The binder in this study covered a largely helical surface of a bacterial DUF3427 domain-containing protein. Leucine, phenylalanine and methionine side chains made much of that surface nonpolar, and a stretch of loop bearing acidic residues lay along one edge. The binder itself was a miniprotein of 63 residues in three helices.

Target sequence: MSPLELAMFRMFYISIWQVAPDLHSAEEVNRNLQALADSPVMLTELKELLSYNLSKIDFVDEELQQIDNCPLDLYCQYSKNQLLVGLGYINAHNLVQVGVKWLKEQGIDIFLNTLNKSEKEYSPTTMYKDYSINEWLFHWQSQSTIGDSSPTGRRYQQHGHGQHKVLLFVREFKQEYNLTAPFTLLGTANYVQHEGSKPMSITYKLDRPIPARFIKKTNKLLIG

Starting binder sequence: MSEIVEEFKKLMKENAGDAEAQLDTFQSSVKALVKQGYTYEEAFEILIAALLNLRQTLKKEKR

Here is the predicted structure of the unmutated complex.
């Protein structure tokens, strides 16, 4: 199995059993998959996956060329566990704090942004006006403990300038329709400038502009 | 087997937009691979890889 195929299998498995397959025995994995294959509930889980991955991906036409073997597609939606395990963080289920994850071995910072920290649902039409200056520029505030001269603050200033990368994910609300909301992938970004320290207020430039259709189509943000 | 995978990909493409037919195809292909001696884990891995390959092919055809 190629690295990309393994990443996809991990994302599939964790969406059902809530842990990466790497943390189950081979017998346990096989027993779980057999039960799924024999279950009426399989129809519901696979039906949604198949319908959106093969018949409704026509607006996703760009790839993340800066990250090798990346299983994620631009402007698609993923749960925290899916995107983390797909990027190689096997213990995704143990990550309680949502926000920032440094994948040191890959040289990738993962930014999981909730644009509105209210528990109330908001219209997708307003999402990008509050956090992006335009289709290219994104404002991001670091943790309050991160100074611009710290190792972490200096790493953030190197995003897109060498081997250090950042992936930006956004969701408008923490919950939608009484369920934990997924994150939309905006892609890789490049450090432009910052103001302040502890926290840093950073401006990033996306490698791909946010598509206009994505901003104008309020219901598409809930389809992953 | 390669023959099962190619038939699976063909049927999944032909039944795009018909999730129930696609599910039937997936389940039948899992059972066919297991009958040939694959474990359930191996069968799912093979078919998920085939879906990834098909998805990449469809993206190229659309763009």
């Amino acid at each position: 199995m190629s690295p990309l195929e393994l990443a996809m299998f991990r994302m599939f498995y964790i969406s059902i059993w809530q842990v990466a397959p790497d943390l189950h025995s081979a017998e346990e994995v096989n027993r779980n998959l057999q039960a799924l294959a024999d279950s009426p509930v399989m129809l519901t889980e696979l039906k949604e996956l198949l319908s959106y991955n093969l018949s409704k991906i026509d607006f996703v036409d760009e790839e993340l060329q800066q990250i090798d073997n990346c299983p994620l597609d631009l402007y698609c939606q993923y749960s925290k566990n899916q995107l983390l395990v797909g990027l190689g963080y096997i213990n995704a289920h143990n990550l309680v704090q949502v926000g920032v994850k440094w994948l040191k071995e890959q040289g990738i910072d993962i930014f999981l942004n909730t644009l509105n920290k209210s528990e109330k649902e908001y219209s997708p039409t307003t999402m990008y006006k509050d956090y992006s200056i335009n289709e290219w520029l994104f404002h991001w505030q670091s943790q309050s403990t991160i100074g611009d001269s710290s190792p972490t603050g200096r790493r953030y200033q190197q995003h897109g300038h060498g081997q250090h990368k950042v992936l930006l994910f956004v969701r408008e609300f923490k919950q939608e329709y009484n369920l934990t909301a997924p994150f939309t992938l905006l892609g890789t970004a490049n450090y432009v400038q910052h103001e302040g320290s502890k926290p840093m207020s950073i401006t990033y430039k996306l490698d791909r502009p946010i598509p206009a259709r994505f901003i104008k189509k309020t219901n598409k943000l809930l389809i992953g | 087997m390669s023959e099962i995978v190619e038939e699976f990909k063909k049927l999944m493409k032909e039944n795009a937009g018909d999730a129930e037919a696609q599910l039937d195809t997936f389940q039948s292909s899992v059972k066919a691979l297991v009958k040939q001696g694959y474990t359930y884990e191996e069968a799912f891995e093979i078919l998920i890889a085939a879906l990834l390959n098909l998805r990449q092919t469809l993206k190229k055809e659309k763009r």

All structures and effects on binding described here came from a structure prediction model, and none was measured in the laboratory.

At the start, the binder's third helix supplied most of the interface. Its Tyr40, Phe44 and Ile48 lay against the nonpolar surface, while its Arg55 and Lys59 formed salt bridges with the target's Asp73. Leu23, in the second helix, rested on the target's Leu43 and Leu46. Each round made one or more substitutions in the parent, meaning the best design up to that point, and was judged against it.

The first round introduced Phe26Tyr, which was predicted to impair binding. Phe26, in the binder's second helix, had only grazed the target's Leu46, yet the model could not place the tyrosine variant on the target with confidence. A hydroxyl group is costly to bury without a hydrogen-bonding partner, and the leucines nearby may have offered none. The starting design remained the parent.

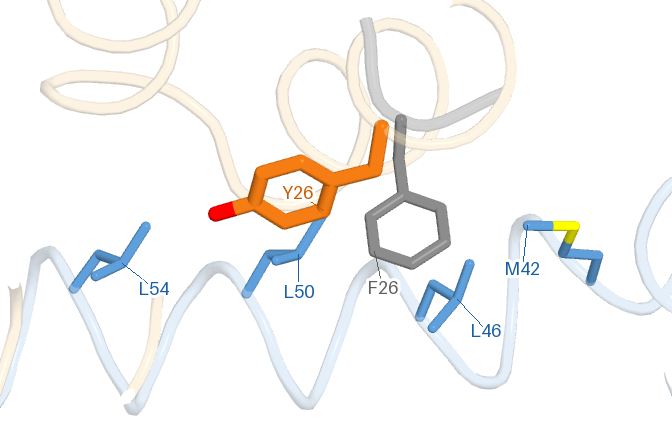
Phe26Tyr overlaid on the parent's pose near the target's Met42, Leu46, Leu50 and Leu54, with the old side chain in gray, the new one in orange and target residues in blue. Dashes in these pictures mark polar contacts in a single prediction; the text follows the consensus of the predictions, so the two can differ.

Round two made the same exchange in the third helix, Phe44Tyr, and gave a poorer predicted binder. Phe44 had nestled among the target's Phe12, Leu33, Leu36 and Ala37. With tyrosine there, no reliable binding arrangement emerged, suggesting that this nonpolar pocket had little room or little tolerance for an added hydroxyl. The substitution was dropped.

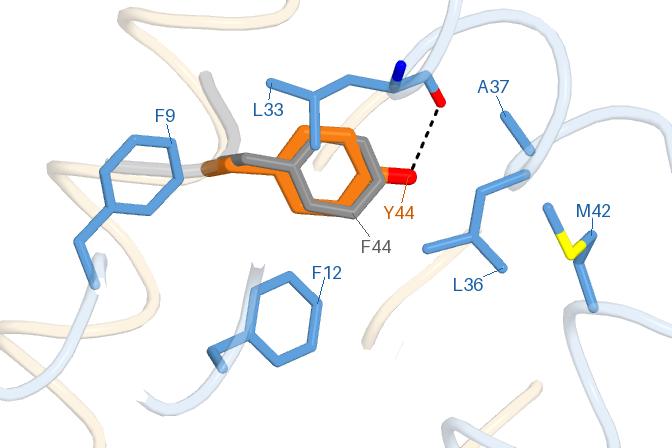
Phe44Tyr with the target's Phe9, Phe12, Leu33, Leu36, Ala37 and Met42.

In round three, Ala16Ile together with Phe44Asp underperformed in silico and was set aside. Ala16, in a binder loop, had made no lasting contact with the target, and the variant's position was again uncertain. Aspartate would replace a large ring with a short, charged group in the Phe12 pocket, which made it the likelier cause, although the two substitutions were not separated.

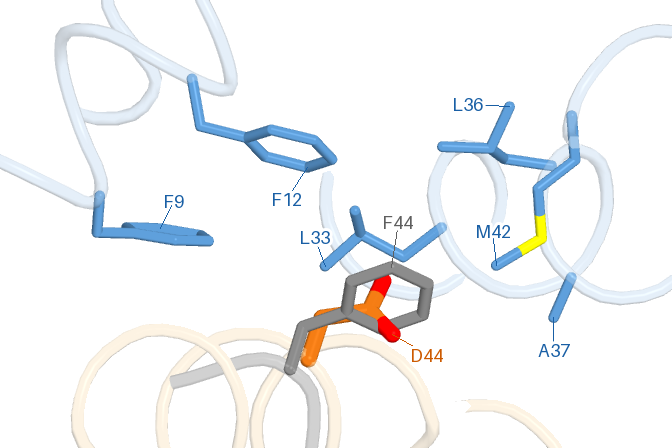
Phe44Asp overlaid on the parent's pose, with the target's Phe12, Leu33, Leu36 and Ala37.

Round four paired Leu52Arg with Lys59Arg, both in the third helix, and was predicted to improve binding greatly. Leu52 had leaned on the target's Leu4 and Glu5, whereas Arg52 lay along Met8 and formed a salt bridge with Glu63. Lys59 had touched the target's Ile57 and paired with Asp73. Arg59 kept the Asp73 bridge, added one to Asp61 and rested against Glu62. The binder's Arg55 also reached Asp61, and its Glu41 traded contact with the target's Leu33 for Phe9.

Arginine plausibly suited this border between nonpolar and acidic surfaces, since its hydrocarbon stem can lie against a methionine while its broad, charged tip engages carboxylates. The double variant became the parent.

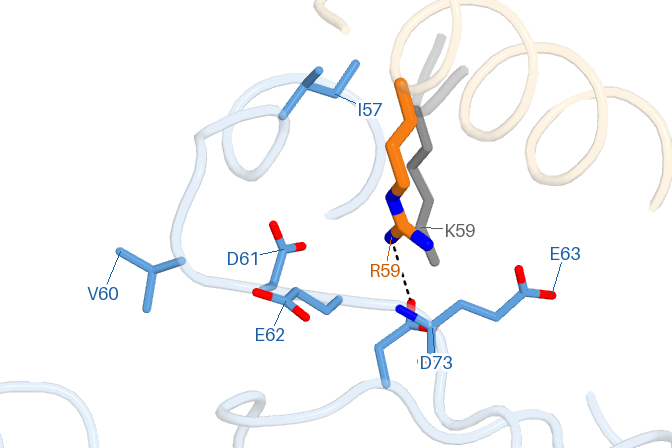
Lys59Arg with the target's Ile57, Asp61, Glu62, Glu63 and Asp73.

Thr39Gln and Arg59Asn, in round five, produced a poorer predicted binder. Position 39, in a binder loop, merely brushed the target's Asn30 with either side chain. Asn59 touched and hydrogen-bonded to Asp61, but the salt bridges and the Glu62 contact were gone. Gains elsewhere, including a hydrogen bond from the binder's Arg52 to the backbone of the target's Cys70, did not compensate. Loss of charge beside the acidic loop was the most plausible explanation, and neither substitution was kept.

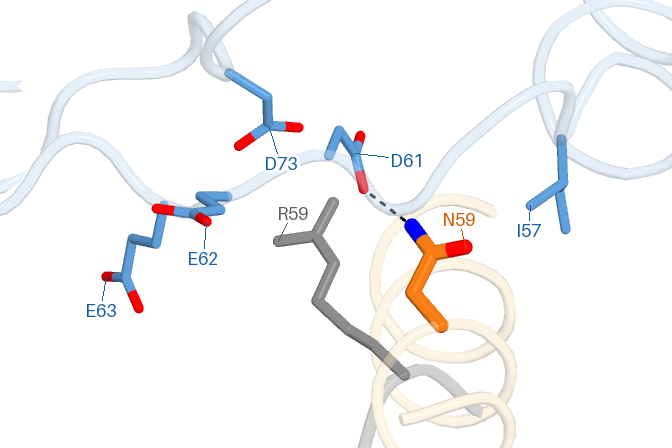
Arg59Asn with the target's Asp61, Glu62, Glu63 and Asp73.

Round six combined Ala19Val and Phe26Asn in the second helix and underperformed badly in silico. In the parent, Ala19 had only skimmed the target's Ser51, while Phe26 had settled against Leu46 and Leu50. The variant could not be positioned dependably and was discarded. A small polar amide would cover those leucines poorly, but this round alone could not apportion the blame.

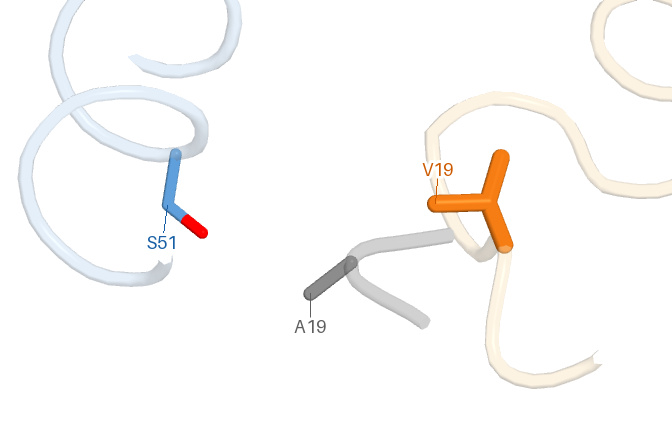
Ala19Val overlaid on the parent's pose beside the target's Ser51.

Round seven restored the original leucine with Arg52Leu, which was predicted to impair binding severely. Leu52 touched the target's Leu4 in place of Met8 and could form no salt bridge with Glu63. The binder shifted on the target, its Arg55 losing Asp61 and its Arg59 losing Glu62. Because Arg59 was still present, this reversal showed that the predicted gain of round four depended heavily on Arg52, which was retained.

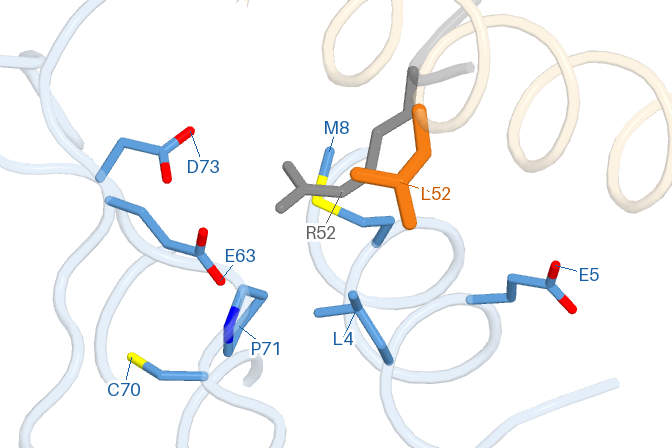
Arg52Leu with the target's Leu4, Glu5, Met8, Glu63 and Asp73.

Leu23Val, in round eight, outperformed the parent in silico. Both side chains lay between the binder's second helix and the target's Leu43, Leu46 and Lys47, so the contacts did not explain the difference. The shorter valine may simply have fitted the space more comfortably. This variant became the new parent.

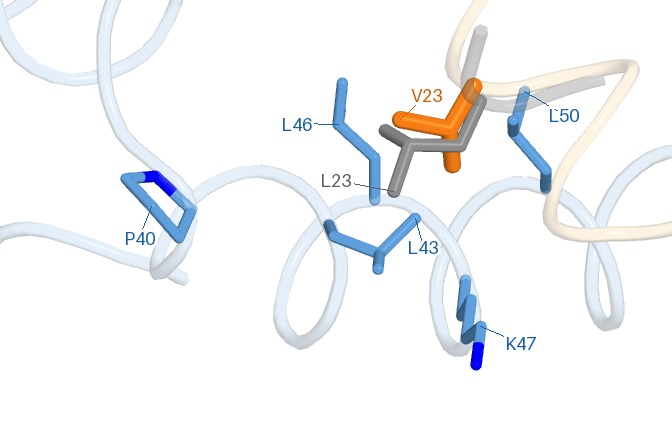
Leu23Val with the target's Leu43, Leu46, Lys47 and Leu50.

Round nine brought Glu41Ile and Glu45Gln into the third helix and yielded a better predicted binder. Glu41 had touched the target's Phe9 and Val29. Ile41 lay against Val29, Asn30 and Leu33 and preserved the hydrogen bond from its backbone to Asn30. Gln45 touched the target's Met1 and Phe9, as the glutamate had, and the binder's Arg52 gained contact with Leu4. Both substitutions removed a negative charge from a mostly nonpolar surface, which probably made it easier to bury. Their separate contributions were unknown, and both were carried forward.

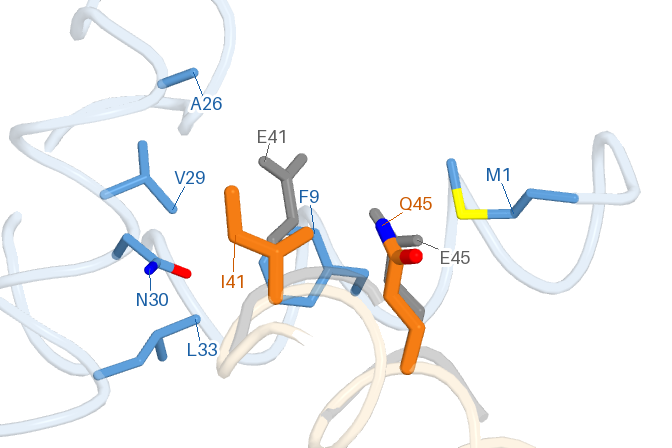
Glu41Ile and Glu45Gln with the target's Met1, Phe9, Val29, Asn30 and Leu33.

With Ile48Thr, round ten gave a much poorer predicted binder. Ile48, in the middle of the third helix, had spanned the target's Met8, Phe9 and Phe12, whereas threonine scarcely reached Met8. The binder's Phe44 picked up contact with Phe9, but the smaller, more polar residue apparently left the center of the interface underfilled. Isoleucine stayed.

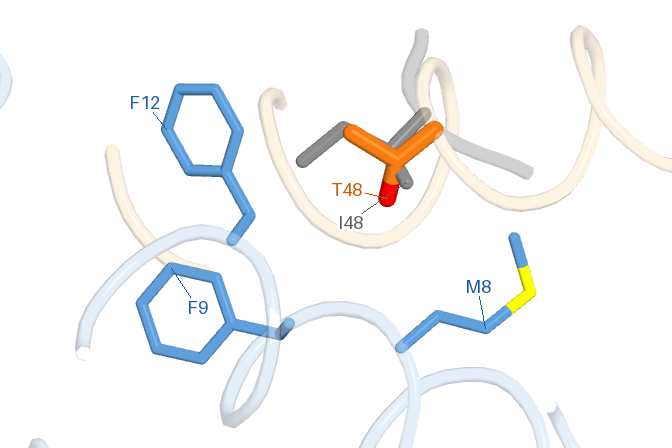
Ile48Thr with the target's Met8, Phe9 and Phe12.

Round eleven, Arg59Ala, was predicted to impair binding and was not adopted. The arginine had lain against the target's Glu62 and paired with Asp73, while alanine made only glancing contact with the target's Ile57 and Phe59. The binder's Arg55 gained Ile57, and its Arg52 lost Leu4. Taken with the asparagine variant, this supported a long, positively charged side chain at position 59.

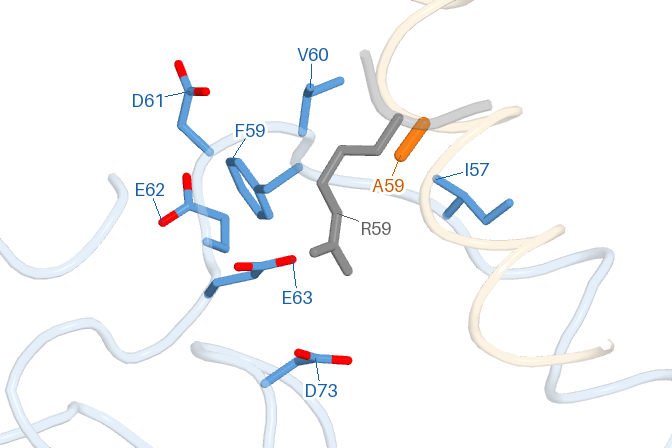
Arg59Ala with the target's Ile57, Phe59, Glu62 and Asp73.

In round twelve, Gln22Tyr with Phe44Arg underperformed by a wide margin in silico. Gln22, in the binder's second helix, had lightly touched the target's Leu50, Ser51 and Leu54, and Phe44 had occupied its usual pocket. No trustworthy complex was obtained. Arginine would bring a charge into a nonpolar site, in contrast to its setting at position 52, though the tyrosine may also have contributed. The parent was unchanged.

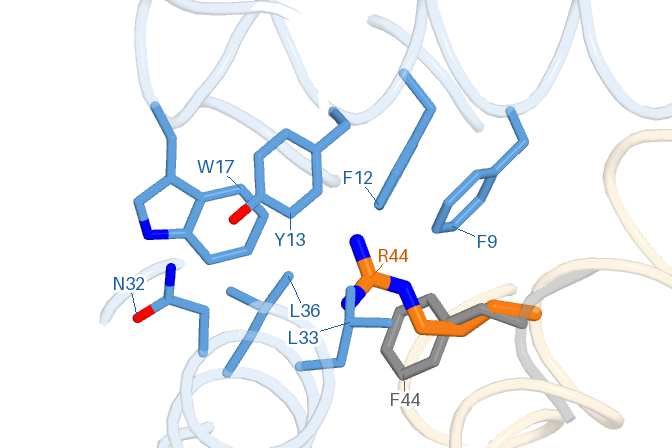
Phe44Arg overlaid on the parent's pose, with the target's Phe9, Phe12, Leu33 and Leu36.

Round thirteen tested Ala19Val alone, and predicted binding was essentially unchanged. Valine rested on the target's Lys47 just as alanine had. New contacts from the binder's Ile41 to Ala26 and from its Arg55 to Ile57 brought no evident advantage, so alanine was kept. The tolerance of valine pointed to Phe26Asn as the damaging substitution in round six, although the parent had changed since then.

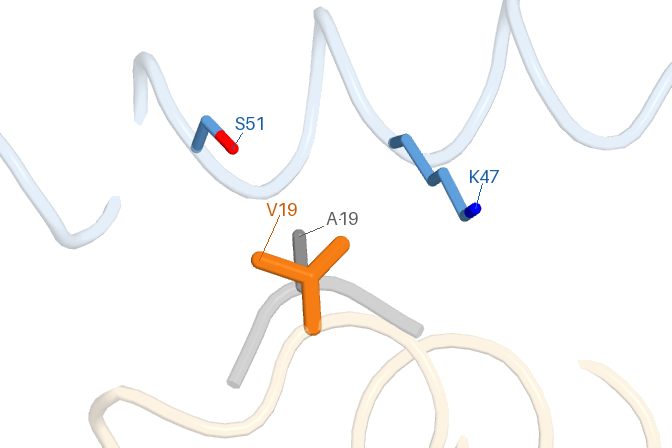
Ala19Val with the target's Lys47 and Ser51.

Ala19Phe, in round fourteen, performed about as well as the parent in silico and did not replace it. The ring likewise lay against the target's Lys47. The binder's Arg55 lost a hydrogen bond to the backbone of Asn53, and its Leu58 lost contact with Ile57. Position 19 seemed to sit at an open rim, where extra bulk was accepted without reward.

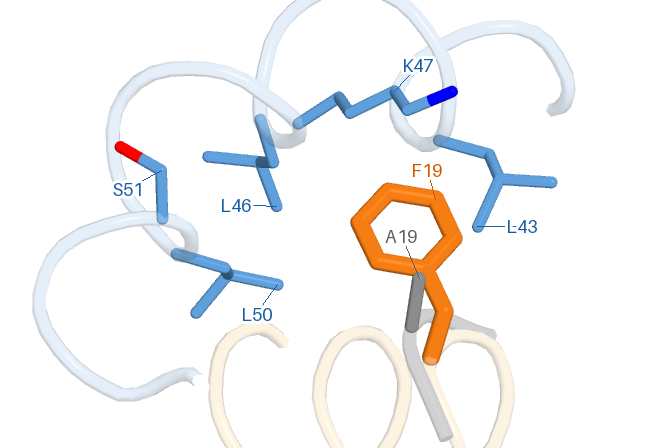
Ala19Phe with the target's Leu43, Lys47, Leu50 and Ser51.

Round fifteen joined Glu20Tyr to Gln45Trp, and the result was a far poorer predicted binder. Neither residue at position 20, in the second helix, engaged the target consistently. Trp45 kept the contacts with the target's Met1 and Phe9 and added Glu5, but the binder's Phe26 lost Leu50 and its Leu58 lost Ile57. The bulky indole may have disturbed the seating of the helices, although an effect of Tyr20 could not be excluded. Both were rejected.

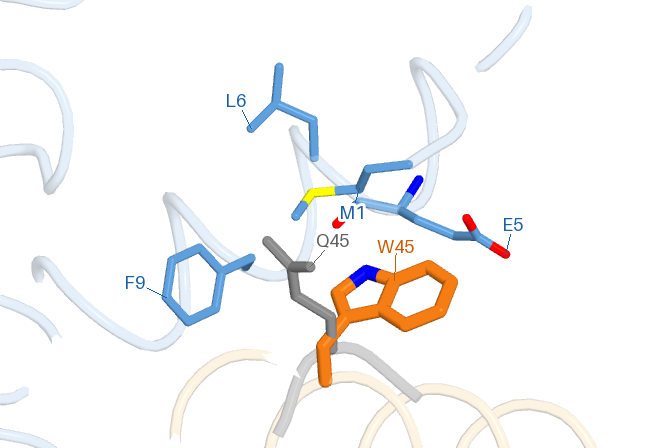
Gln45Trp with the target's Met1, Glu5, Leu6 and Phe9.

Glu20Tyr and Phe44Trp, in round sixteen, were predicted to impair binding sharply and were not kept. Glu20 had stood clear of the target, while Phe44 had filled the space among Phe12, Leu33, Leu36 and Ala37. The model found no convincing placement for the variant. Tryptophan was perhaps too large for that pocket, but Glu20Tyr was never tested alone and remained a possible cause in both rounds that included it.

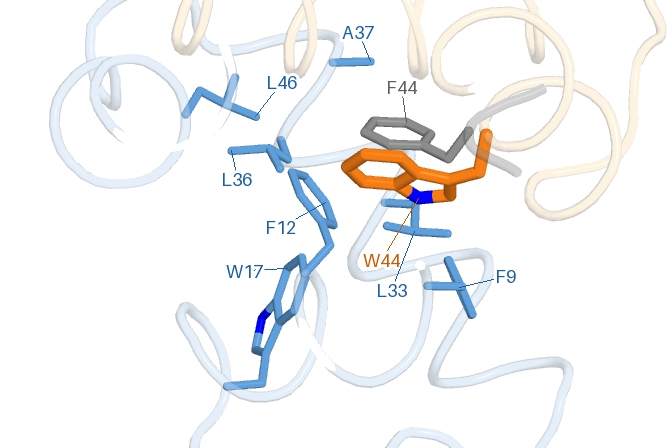
Phe44Trp overlaid on the parent's pose, with the target's Phe12, Trp17, Leu33, Leu36 and Ala37.

Round seventeen made Val30Gln and Arg55Tyr, a pair that greatly underperformed in silico. Val30, in the second helix, had made only faint contact with the target's Ala37. Arg55 had hydrogen-bonded to the backbone of Asn53 and formed a salt bridge with Asp73. The variant's binding mode was left uncertain. Tyrosine could not supply the charge for that bridge, a likely reason for the decline, though the effect of Gln30 was not resolved. Neither substitution was kept.

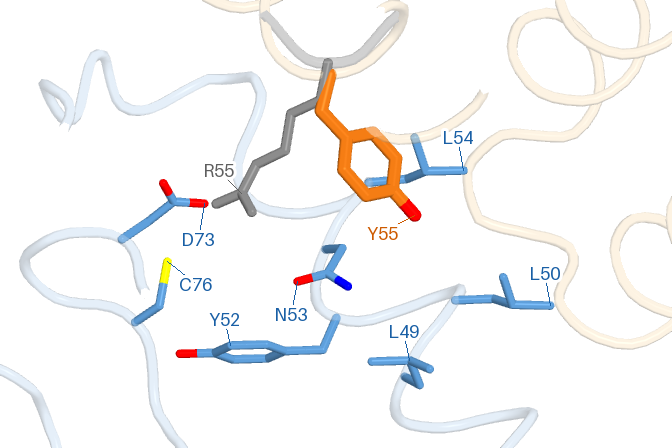
Arg55Tyr with the target's Leu50, Tyr52, Asn53, Leu54 and Asp73.

The best design overall was therefore the one from round nine, carrying Leu23Val, Glu41Ile, Glu45Gln, Leu52Arg and Lys59Arg. It was a far better predicted binder than the starting design, and its interface was modelled with confidence. In that model, Arg52 lay along the target's Leu4 and Met8, hydrogen-bonded to the backbone of Cys70 and Pro71, and joined Arg55 and Arg59 around Asp73, while the binder's Gln56 hydrogen-bonded to Glu63.

Final binder sequence: MSEIVEEFKKLMKENAGDAEAQVDTFQSSVKALVKQGYTYIEAFQILIAALRNLRQTLRKEKR

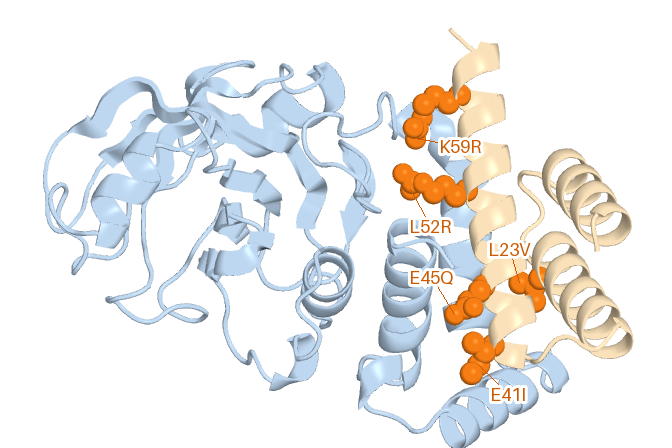
The whole final complex, with the target in pale blue, the binder in pale orange and the side chains that differ from the start as orange spheres.

For this target, the predictions favored a closely fitted nonpolar core with positive charge at its acidic edge. The core called for phenylalanine at binder position 44, in the pocket formed by the target's Phe12, Leu33, Leu36 and Ala37, and isoleucine at 48, across Met8, Phe9 and Phe12. Phenylalanine at 26 and a compact valine at 23 suited the target's leucine patch. Ile41 and Gln45 were preferred, as a pair, to glutamates, while position 19 accepted small and large nonpolar residues alike. At the acidic edge, the predictions favored arginine most clearly at 52, and supported it at 59 and, less directly, at 55.

The changes to avoid, by the same predictions, were an added hydroxyl at 26 or 44, a smaller polar residue at 48, and the loss of positive charge facing the acidic loop. Charged residues at 44, asparagine at 26 and tryptophan at 44 or 45 also appeared unfavorable, although each was seen only alongside another substitution.